# A nanobody against THEM4, residue by residue

The surface that this nanobody covered on the acyl-coenzyme A thioesterase THEM4 comprised a strand and the turn beyond it, the end of a neighbouring helix, and the loop at the start of the chain. All structures here were predicted, and each effect reflects a computed assessment of the modelled interface rather than a measurement.

Target sequence: MNTYHPHCLLCGDRNPWGLKLRFAAAEDGEVRAVFKGRRLLEGYDGLLHGGVIASLLDSAMTNCLLQQGIEAVTGELNVRYLHPVSCTAELELRARVATERRPLYVLTSELVTQGRSVARASAKFMMKS

Starting nanobody: EVQLLESGGGEVQPGGSLRLSCAASGFKFRYAWLSWYRQAPGKQREWVSVIYPFGNTKYAESVKGRFTISRDNAKNTLYLQMSSLRAEDTAVYYCAKGSPYIYDLDPEYWGQGTLVTVKP

Backbone model:
């Protein structure tokens, strides 16, 4: 059960519209999740909405900080879209902490399919407390 | 096989101090989040403290300011430094290893426990 963000659109288990992403810590300091695309998330014909891609990347970085017990809010998000993504694609989300300078954290994330990065992000997060 | 072995329990006077240790094996210690729980006689097991892989810590309100959780990644050992002990701190204390899934708040593995008795 997600007690941090129970109604979050991306990872909340109590949001009926939710994607229900399940993030797990890897043994290298990364967090990862699998995302299965759905036609409801279409932007241009057959392609995953660019805003959904940004949300997936942000969610991965937020959960990377939660793996460290840190609640933070996104202050700046930069997304680079590398390749078109089918709205029904199966993708892996990956995120890691790049820089820790409390209360500021810089993270990176990427969206991967078949071993190829299709989008990347970097972001600045500020600790809530 | 994951193993968690607590030590350092014993009897102490009110206001006294004890340091609990938990020797861990069978997993990559430095990447795990680790916690202490306790169970007083006739009561439910309750969370005491957690330490995350990068060293961030959190405490139950009842122990905040009196207990300090720490980890030694080189020795694969978790510690709980307890001070200003009170009668209500009397319990069996358990070391616990968290799940790799961030939203699974229940520990995956538990130690055998070590008894702390604070004399009246």
């Amino acid at each position: 059960m997600n007690t941090y963000h129970p109604h979050c659109l991306l990872c909340g288990d109590r949001n009926p519209w939710g994607l229900k992403l399940r993030f797990a810590a890897a043994e290298d300091g990364e967090v990862r999740a699998v995302f299965k695309g759905r036609r409801l998330l279409e932007g241009y014909d057959g392609l995953l909405h660019g805003g959904v891609i940004a949300s997936l990347l942000d969610s991965a970085m937020t959960n990377c900080l939660l793996q460290q017990g840190i609640e933070a809010v996104t202050g700046e998000l930069n997304v680079r879209y590398l390749h078109p993504v089918s709205c029904t694609a199966e993708l892996e989300l990956r995120a890691r902490v790049a820089t820790e300078r409390r209360p500021l954290y810089v993270l990176t994330s990427e969206l991967v399919t078949q071993g190829r990065s299709v989008a990347r992000a970097s972001a600045k997060f500020m600790m809530k407390s | 096989e994951v193993q968690l072995l607590e030590s350092g329990g014993g009897e102490v006077q009110p206001g006294g101090s004890l340091r609990l240790s938990c020797a861990a094996s069978g997993f990559k210690f430095r990447y795990a989040w680790l916690s202490w729980y306790r169970q007083a006689p006739g009561k439910q097991r309750e969370w005491v403290s957690v330490i995350y892989p990068f060293g961030n810590t959190k405490y139950a309100e009842s122990v905040k300011g009196r207990f300090t959780i720490s980890r030694d990644n080189a020795k694969n050992t978790l510690y709980l430094q307890m001070s200003s002990l009170r009668a209500e701190d009397t319990a069996v204390y358990y070391c616990a290893k968290g799940s790799p899934y961030i939203y699974d708040l229940d520990p995956e593995y538990w130690g055998q426990g070590t008894l702390v008795t604070v004399k009246p």

Residues are numbered sequentially along each chain, without an antibody numbering scheme. The nanobody's CDR1 lay against the target's turn at E27 to G29, and CDR2 covered the helix end at Q68 and G69. CDR3 ran along target R22 to A25 and reached both the helix and the N-terminal loop. Each mutant was made from the template, meaning the best design up to that point.

## CDR1 and the acidic turn

K28T shortened a CDR1 lysine that rested against target E27. The substitution was predicted to be harmful, and the nanobody could no longer be placed with confidence. Losing a positive charge beside an acidic turn may have contributed, though there were no reliable contacts to check this against.

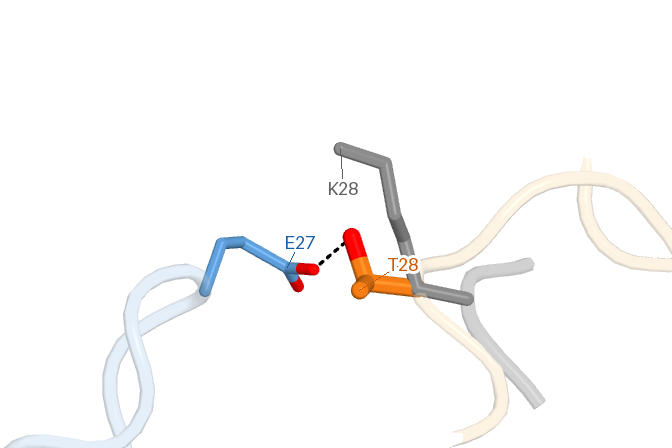
K28T beside target E27, with the old side chain in gray, the new one in orange and the target in blue. These views use one predicted model apiece and draw its polar contacts as dashes; the text follows the consensus of the predictions, so the two can differ.

Y31A removed a ring that lay across target E27, D28 and G29. This mutant was a poorer predicted binder, with no dependable binding mode. A tyrosine can cover the backbone of a turn with its flat face, and a methyl group was probably too small to do so.

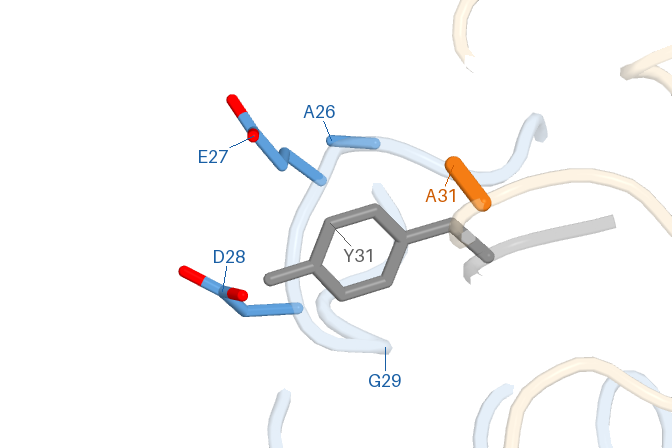
Y31A with target A26, E27, D28 and G29.

## The strand edge and the helix end

In CDR3, P100F replaced a proline whose backbone was hydrogen-bonded to that of target A25. It was expected to hurt, and no convincing complex emerged. Phenylalanine could in principle make the same bond, so the trouble may have been fitting a bulky ring beside the strand.

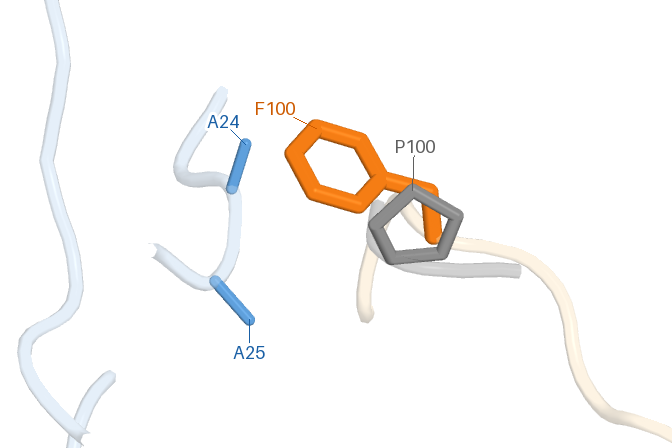
P100F next to target A24 and A25.

Y52F took only the hydroxyl from a CDR2 tyrosine lying on target Q68 and G69. The result was a poorer predicted binder whose position on the target was uncertain. The tyrosine had shown no hydrogen bond to the target, so its contacts did not explain the loss.

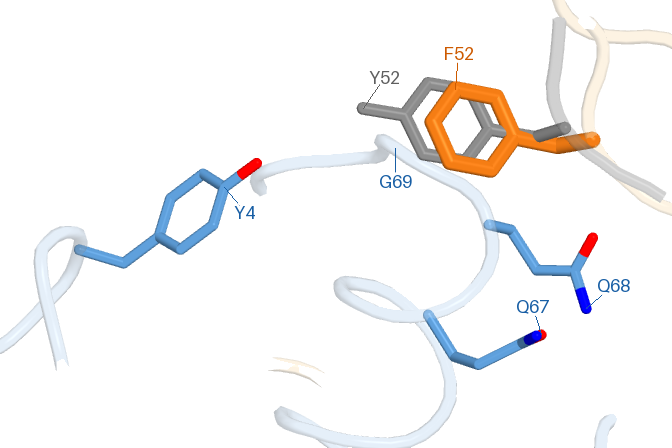
Y52F among target Y4, Q67, Q68 and G69.

D104Y put an aromatic ring in place of the CDR3 aspartate that formed a salt bridge with target R22. This was predicted to be harmful, and it left the docking unresolved. Either the lost charge or the added bulk could have been responsible.

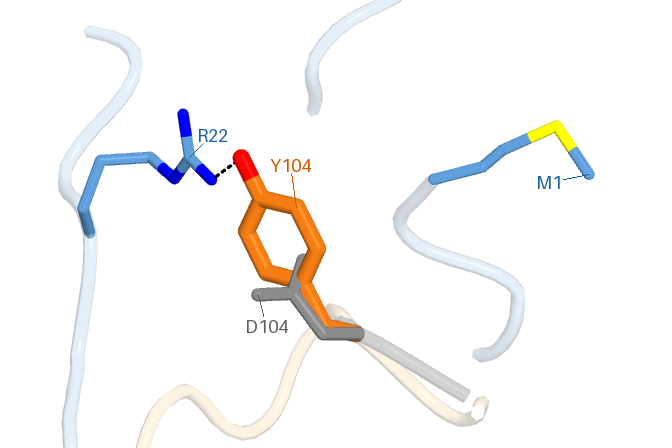
D104Y with target M1 and R22.

P53A+N56G trimmed two CDR2 residues, a proline that touched target Q68 and an asparagine that hydrogen-bonded to the backbone of target G69. Together they were expected to hurt, and the model offered no trustworthy arrangement. Fewer contacts and a more flexible loop were plausible causes, but the two substitutions could not be separated.

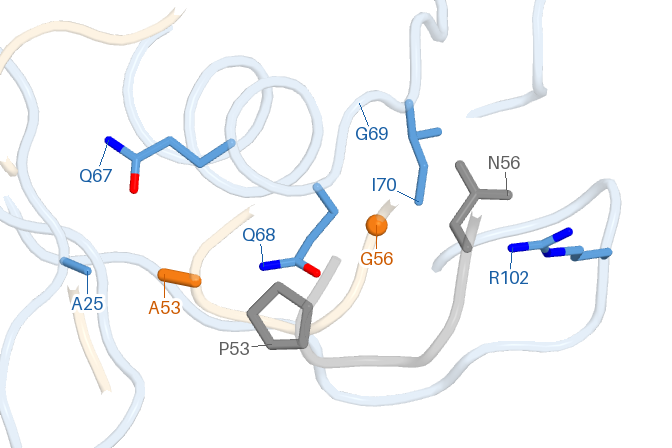
P53A+N56G near target Q67, Q68, G69 and I70.

D104T exchanged the aspartate paired with target R22 for a small, neutral, polar residue. The mutant was a poorer predicted binder, again without a well-defined complex. Since a large and a small replacement fared alike, this template probably depended on the carboxylate.

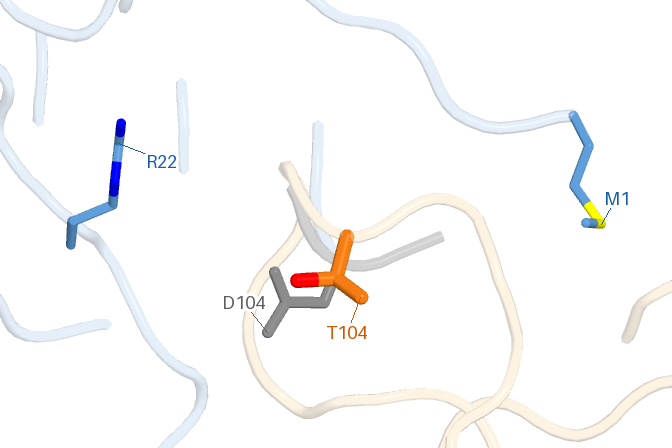
D104T with target M1 and R22.

## Beside the N-terminal loop

K58T+Y103A changed a CDR2 lysine that only grazed target G69, along with a CDR3 tyrosine that contacted target N2, Y4 and C11 and hydrogen-bonded to N63. The pair was predicted to be harmful and gave no reliable placement. The tyrosine had more contacts to lose, but neither substitution was tested alone.

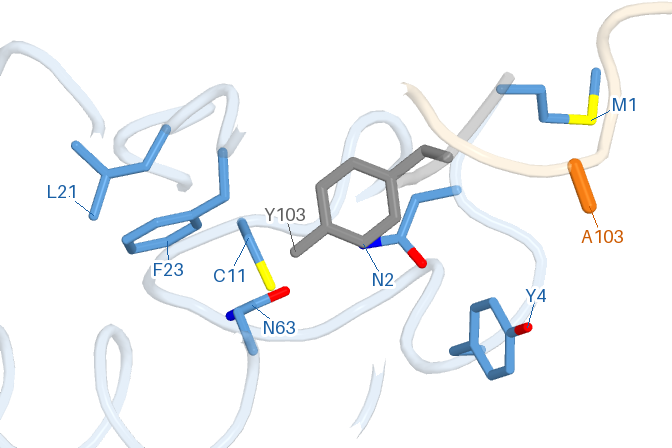
Y103A, laid onto the template's pose, with target N2, Y4, C11 and N63.

Y103N gave that same tyrosine's place, between the target's N-terminal loop and N63, to a short amide. It was predicted to be helpful, and the mutant became the template. N103 touched target T3 and hydrogen-bonded to the backbone of Y4. Elsewhere, nanobody L105 gained a main-chain hydrogen bond with target N2, I102 reached target A24, and N56 bonded to the backbone of target Q68. A smaller residue that could still form hydrogen bonds may have let CDR3 settle against the loop. The salt bridge from D104 to target R22 disappeared, so it was apparently dispensable in this arrangement.

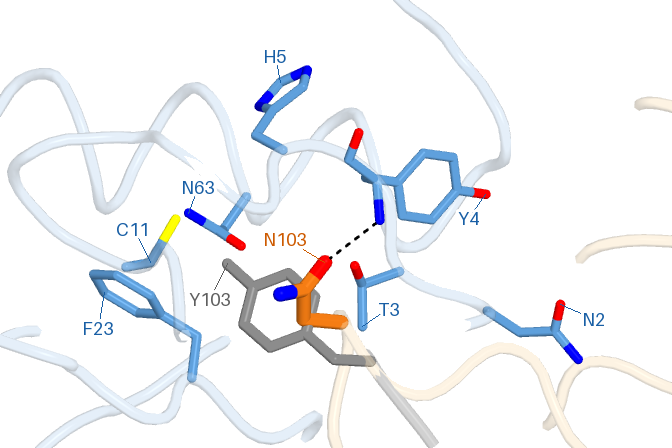
Y103N among target N2, T3, Y4, C11 and N63.

## Side chains facing the helix and the strand

F54L altered a CDR2 phenylalanine that lay against target Q68 and V97 and bonded to Q68 through its own backbone. The substitution was expected to help and was carried forward. Leucine kept both interactions with Q68 but gave up V97, while the backbone of nanobody K28 gained a hydrogen bond to target E27. Perhaps the smaller side chain allowed the whole nanobody to seat better.

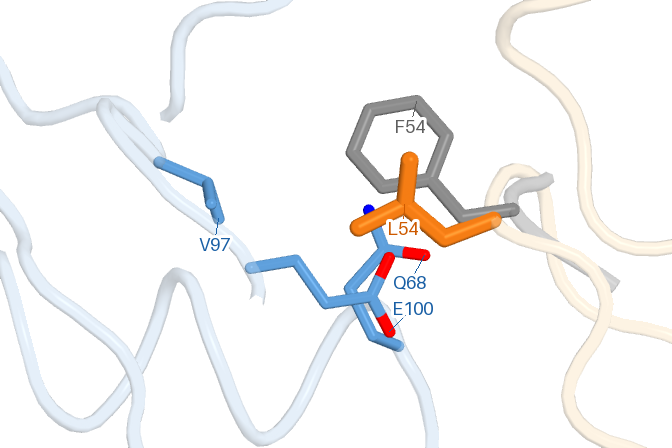
F54L with target Q68, V97 and E100.

Y101V shortened the CDR3 tyrosine that covered target R22 and A24. This made a poorer predicted binder. Valine only brushed target R22, F23 and A24, and the bond from nanobody K28 to target E27 was lost. The ring probably supplied the reach needed to lie along the arginine and the strand.

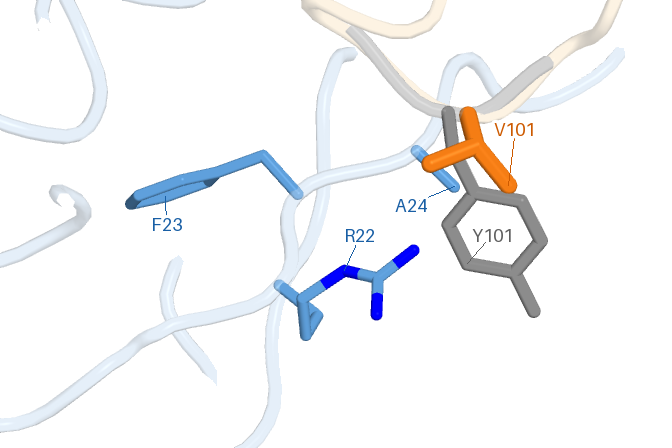
Y101V over target R22, F23 and A24.

W33T+P100K replaced a CDR1 tryptophan with no consistent target contact and the proline whose backbone paired with target A25. The combination was predicted to be helpful and became the new template. T33 lightly touched target Q67, and K100 preserved the main-chain bond, which therefore did not require proline. These small contact changes did not explain the gain, and neither substitution could be credited alone.

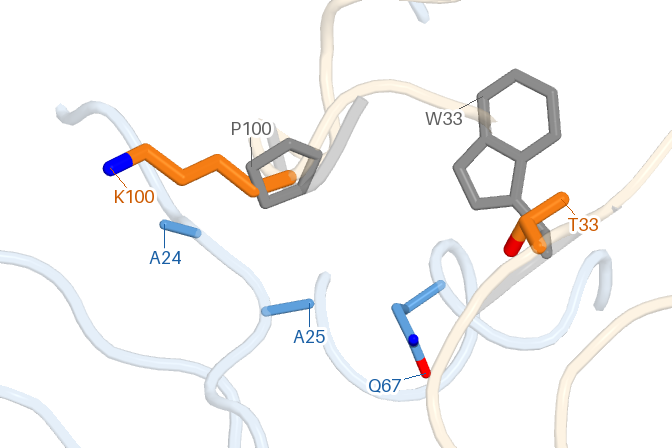
W33T+P100K with target A24, A25 and Q67.

K28T+Y101T changed the lysine that touched and backbone-bonded to target E27, together with the tyrosine on target R22 and A24. The pair was expected to hurt. T28 kept the backbone bond and added a side-chain bond to E27, whereas T101 made only glancing contact with target F23 and A24. That pointed to the missing ring, although losing the lysine could also have mattered.

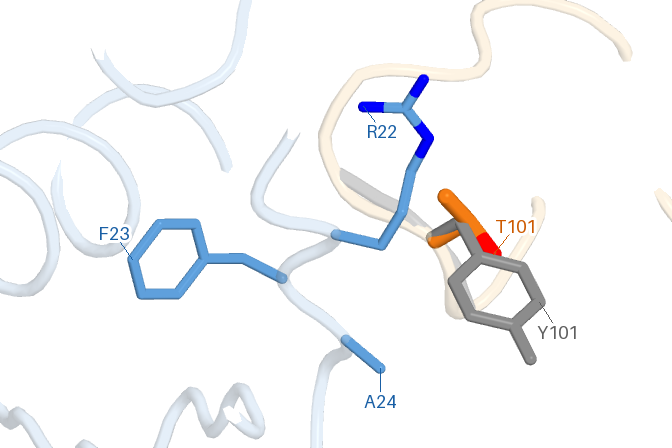
Y101T over target R22, F23 and A24.

In P53Q+Y101A, the proline against target Q68 became glutamine and the tyrosine on target R22 and A24 became alanine. A poorer predicted binder resulted. Q53 hydrogen-bonded to target Q68, but A101 scarcely reached the strand, and nanobody K28 lost its bond to target E27. The outcome fitted a need for bulk at position 101 and left the effect of Q53 open.

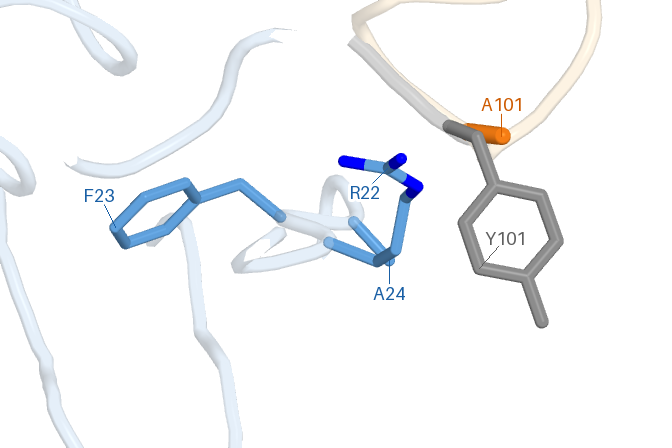
Y101A over target R22, F23 and A24.

## Around the rim of the site

T33N+L105Y changed the threonine near target Q67 and a CDR3 leucine that lay along target N2, T3 and Y4, with a main-chain bond to N2. The pair was predicted to be harmless but no improvement, so the template stayed. N33 hydrogen-bonded to target Q67, and L54 picked up target V97. However, Y105 traded the leucine's contacts for target M1, and I102 lost target V31 and N63. The gains and losses may have roughly cancelled.

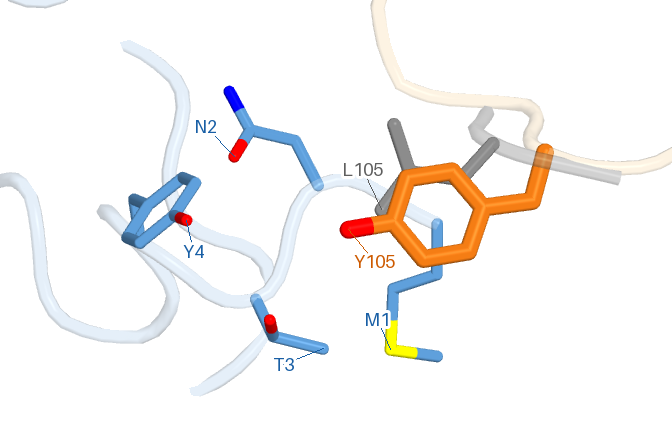
L105Y beside target M1, N2, T3 and Y4.

F27R+L54Q replaced a CDR1 phenylalanine that skimmed target E27 and the leucine on target Q68. This combination was predicted to be harmful. R27 found no stable partner, and Q54 still touched Q68 but lost its backbone bond. Nanobody K28 came away from target E27 and Y31 from target D28, although N103 gained a main-chain bond with target Y4. The phenylalanine may have supported the shape of CDR1, but its role was not isolated.

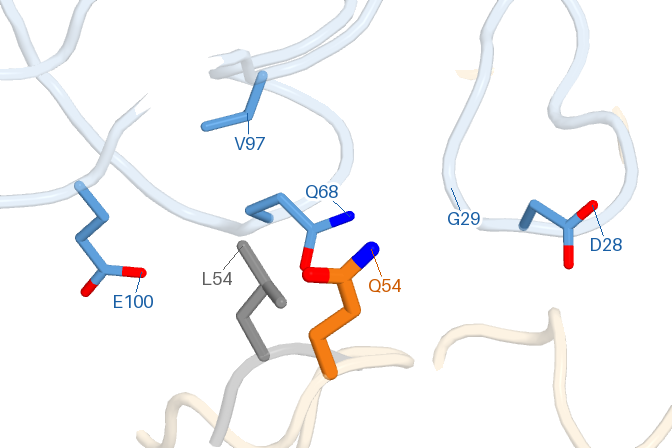
L54Q with target D28, G29, Q68, V97 and E100.

Y52F+Y101T altered two tyrosines, one on target Q68 and G69 and the other on target R22 and A24. The substitutions were expected to hurt. F52 held the same contacts and L54 reached target V97, but T101 hardly met the strand, and the bond from K28 to target E27 was gone. Lost packing at position 101 was again a likely cause, though Y52F had also been unfavorable alone in the starting design.

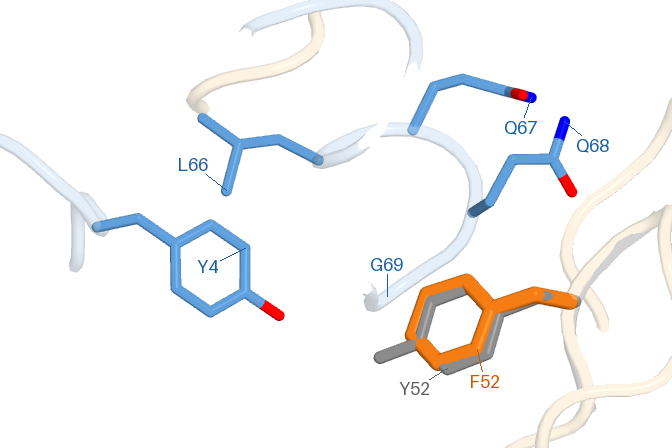
Y52F among target Y4, L66, Q67, Q68 and G69.

## The interface as a whole

The best design carried W33T+F54L+P100K+Y103N. It was a far better predicted binder than the start, and its interface was modelled with moderate confidence.

Final nanobody: EVQLLESGGGEVQPGGSLRLSCAASGFKFRYATLSWYRQAPGKQREWVSVIYPLGNTKYAESVKGRFTISRDNAKNTLYLQMSSLRAEDTAVYYCAKGSKYINDLDPEYWGQGTLVTVKP

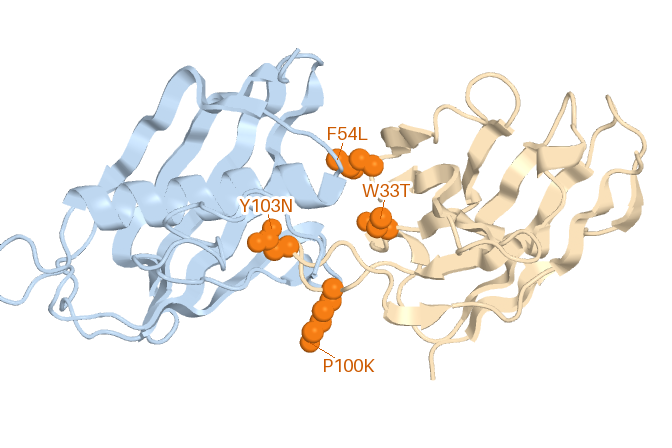
The final complex, with the target in pale blue, the nanobody in pale orange and the side chains that differ from the start as orange spheres.

The predictions favored a CDR3 held by main-chain hydrogen bonds, from K100 to target A25, I102 to target F23, and L105 to target N2. I102 was never varied, but its hydrophobic side chain bridged the target's strands and helix. Position 101 did best with tyrosine, and leucine at 105 followed the N-terminal loop. At 103 the small, polar asparagine was preferred to tyrosine, and in the final model it bonded to the backbone of target C11, while nearby D106 bonded to target N2.

On the flanks, the predictions favored K28 and the Y31 ring against the target's acidic turn. At the helix end they favored Y52, P53 and a leucine at 54, with N56 and K58 offering hydrogen bonds to the target's backbone. The changes to avoid were small residues at nanobody positions 31 and 101, phenylalanine at 52 or 100 and, at least in the starting design, loss of the aspartate at 104.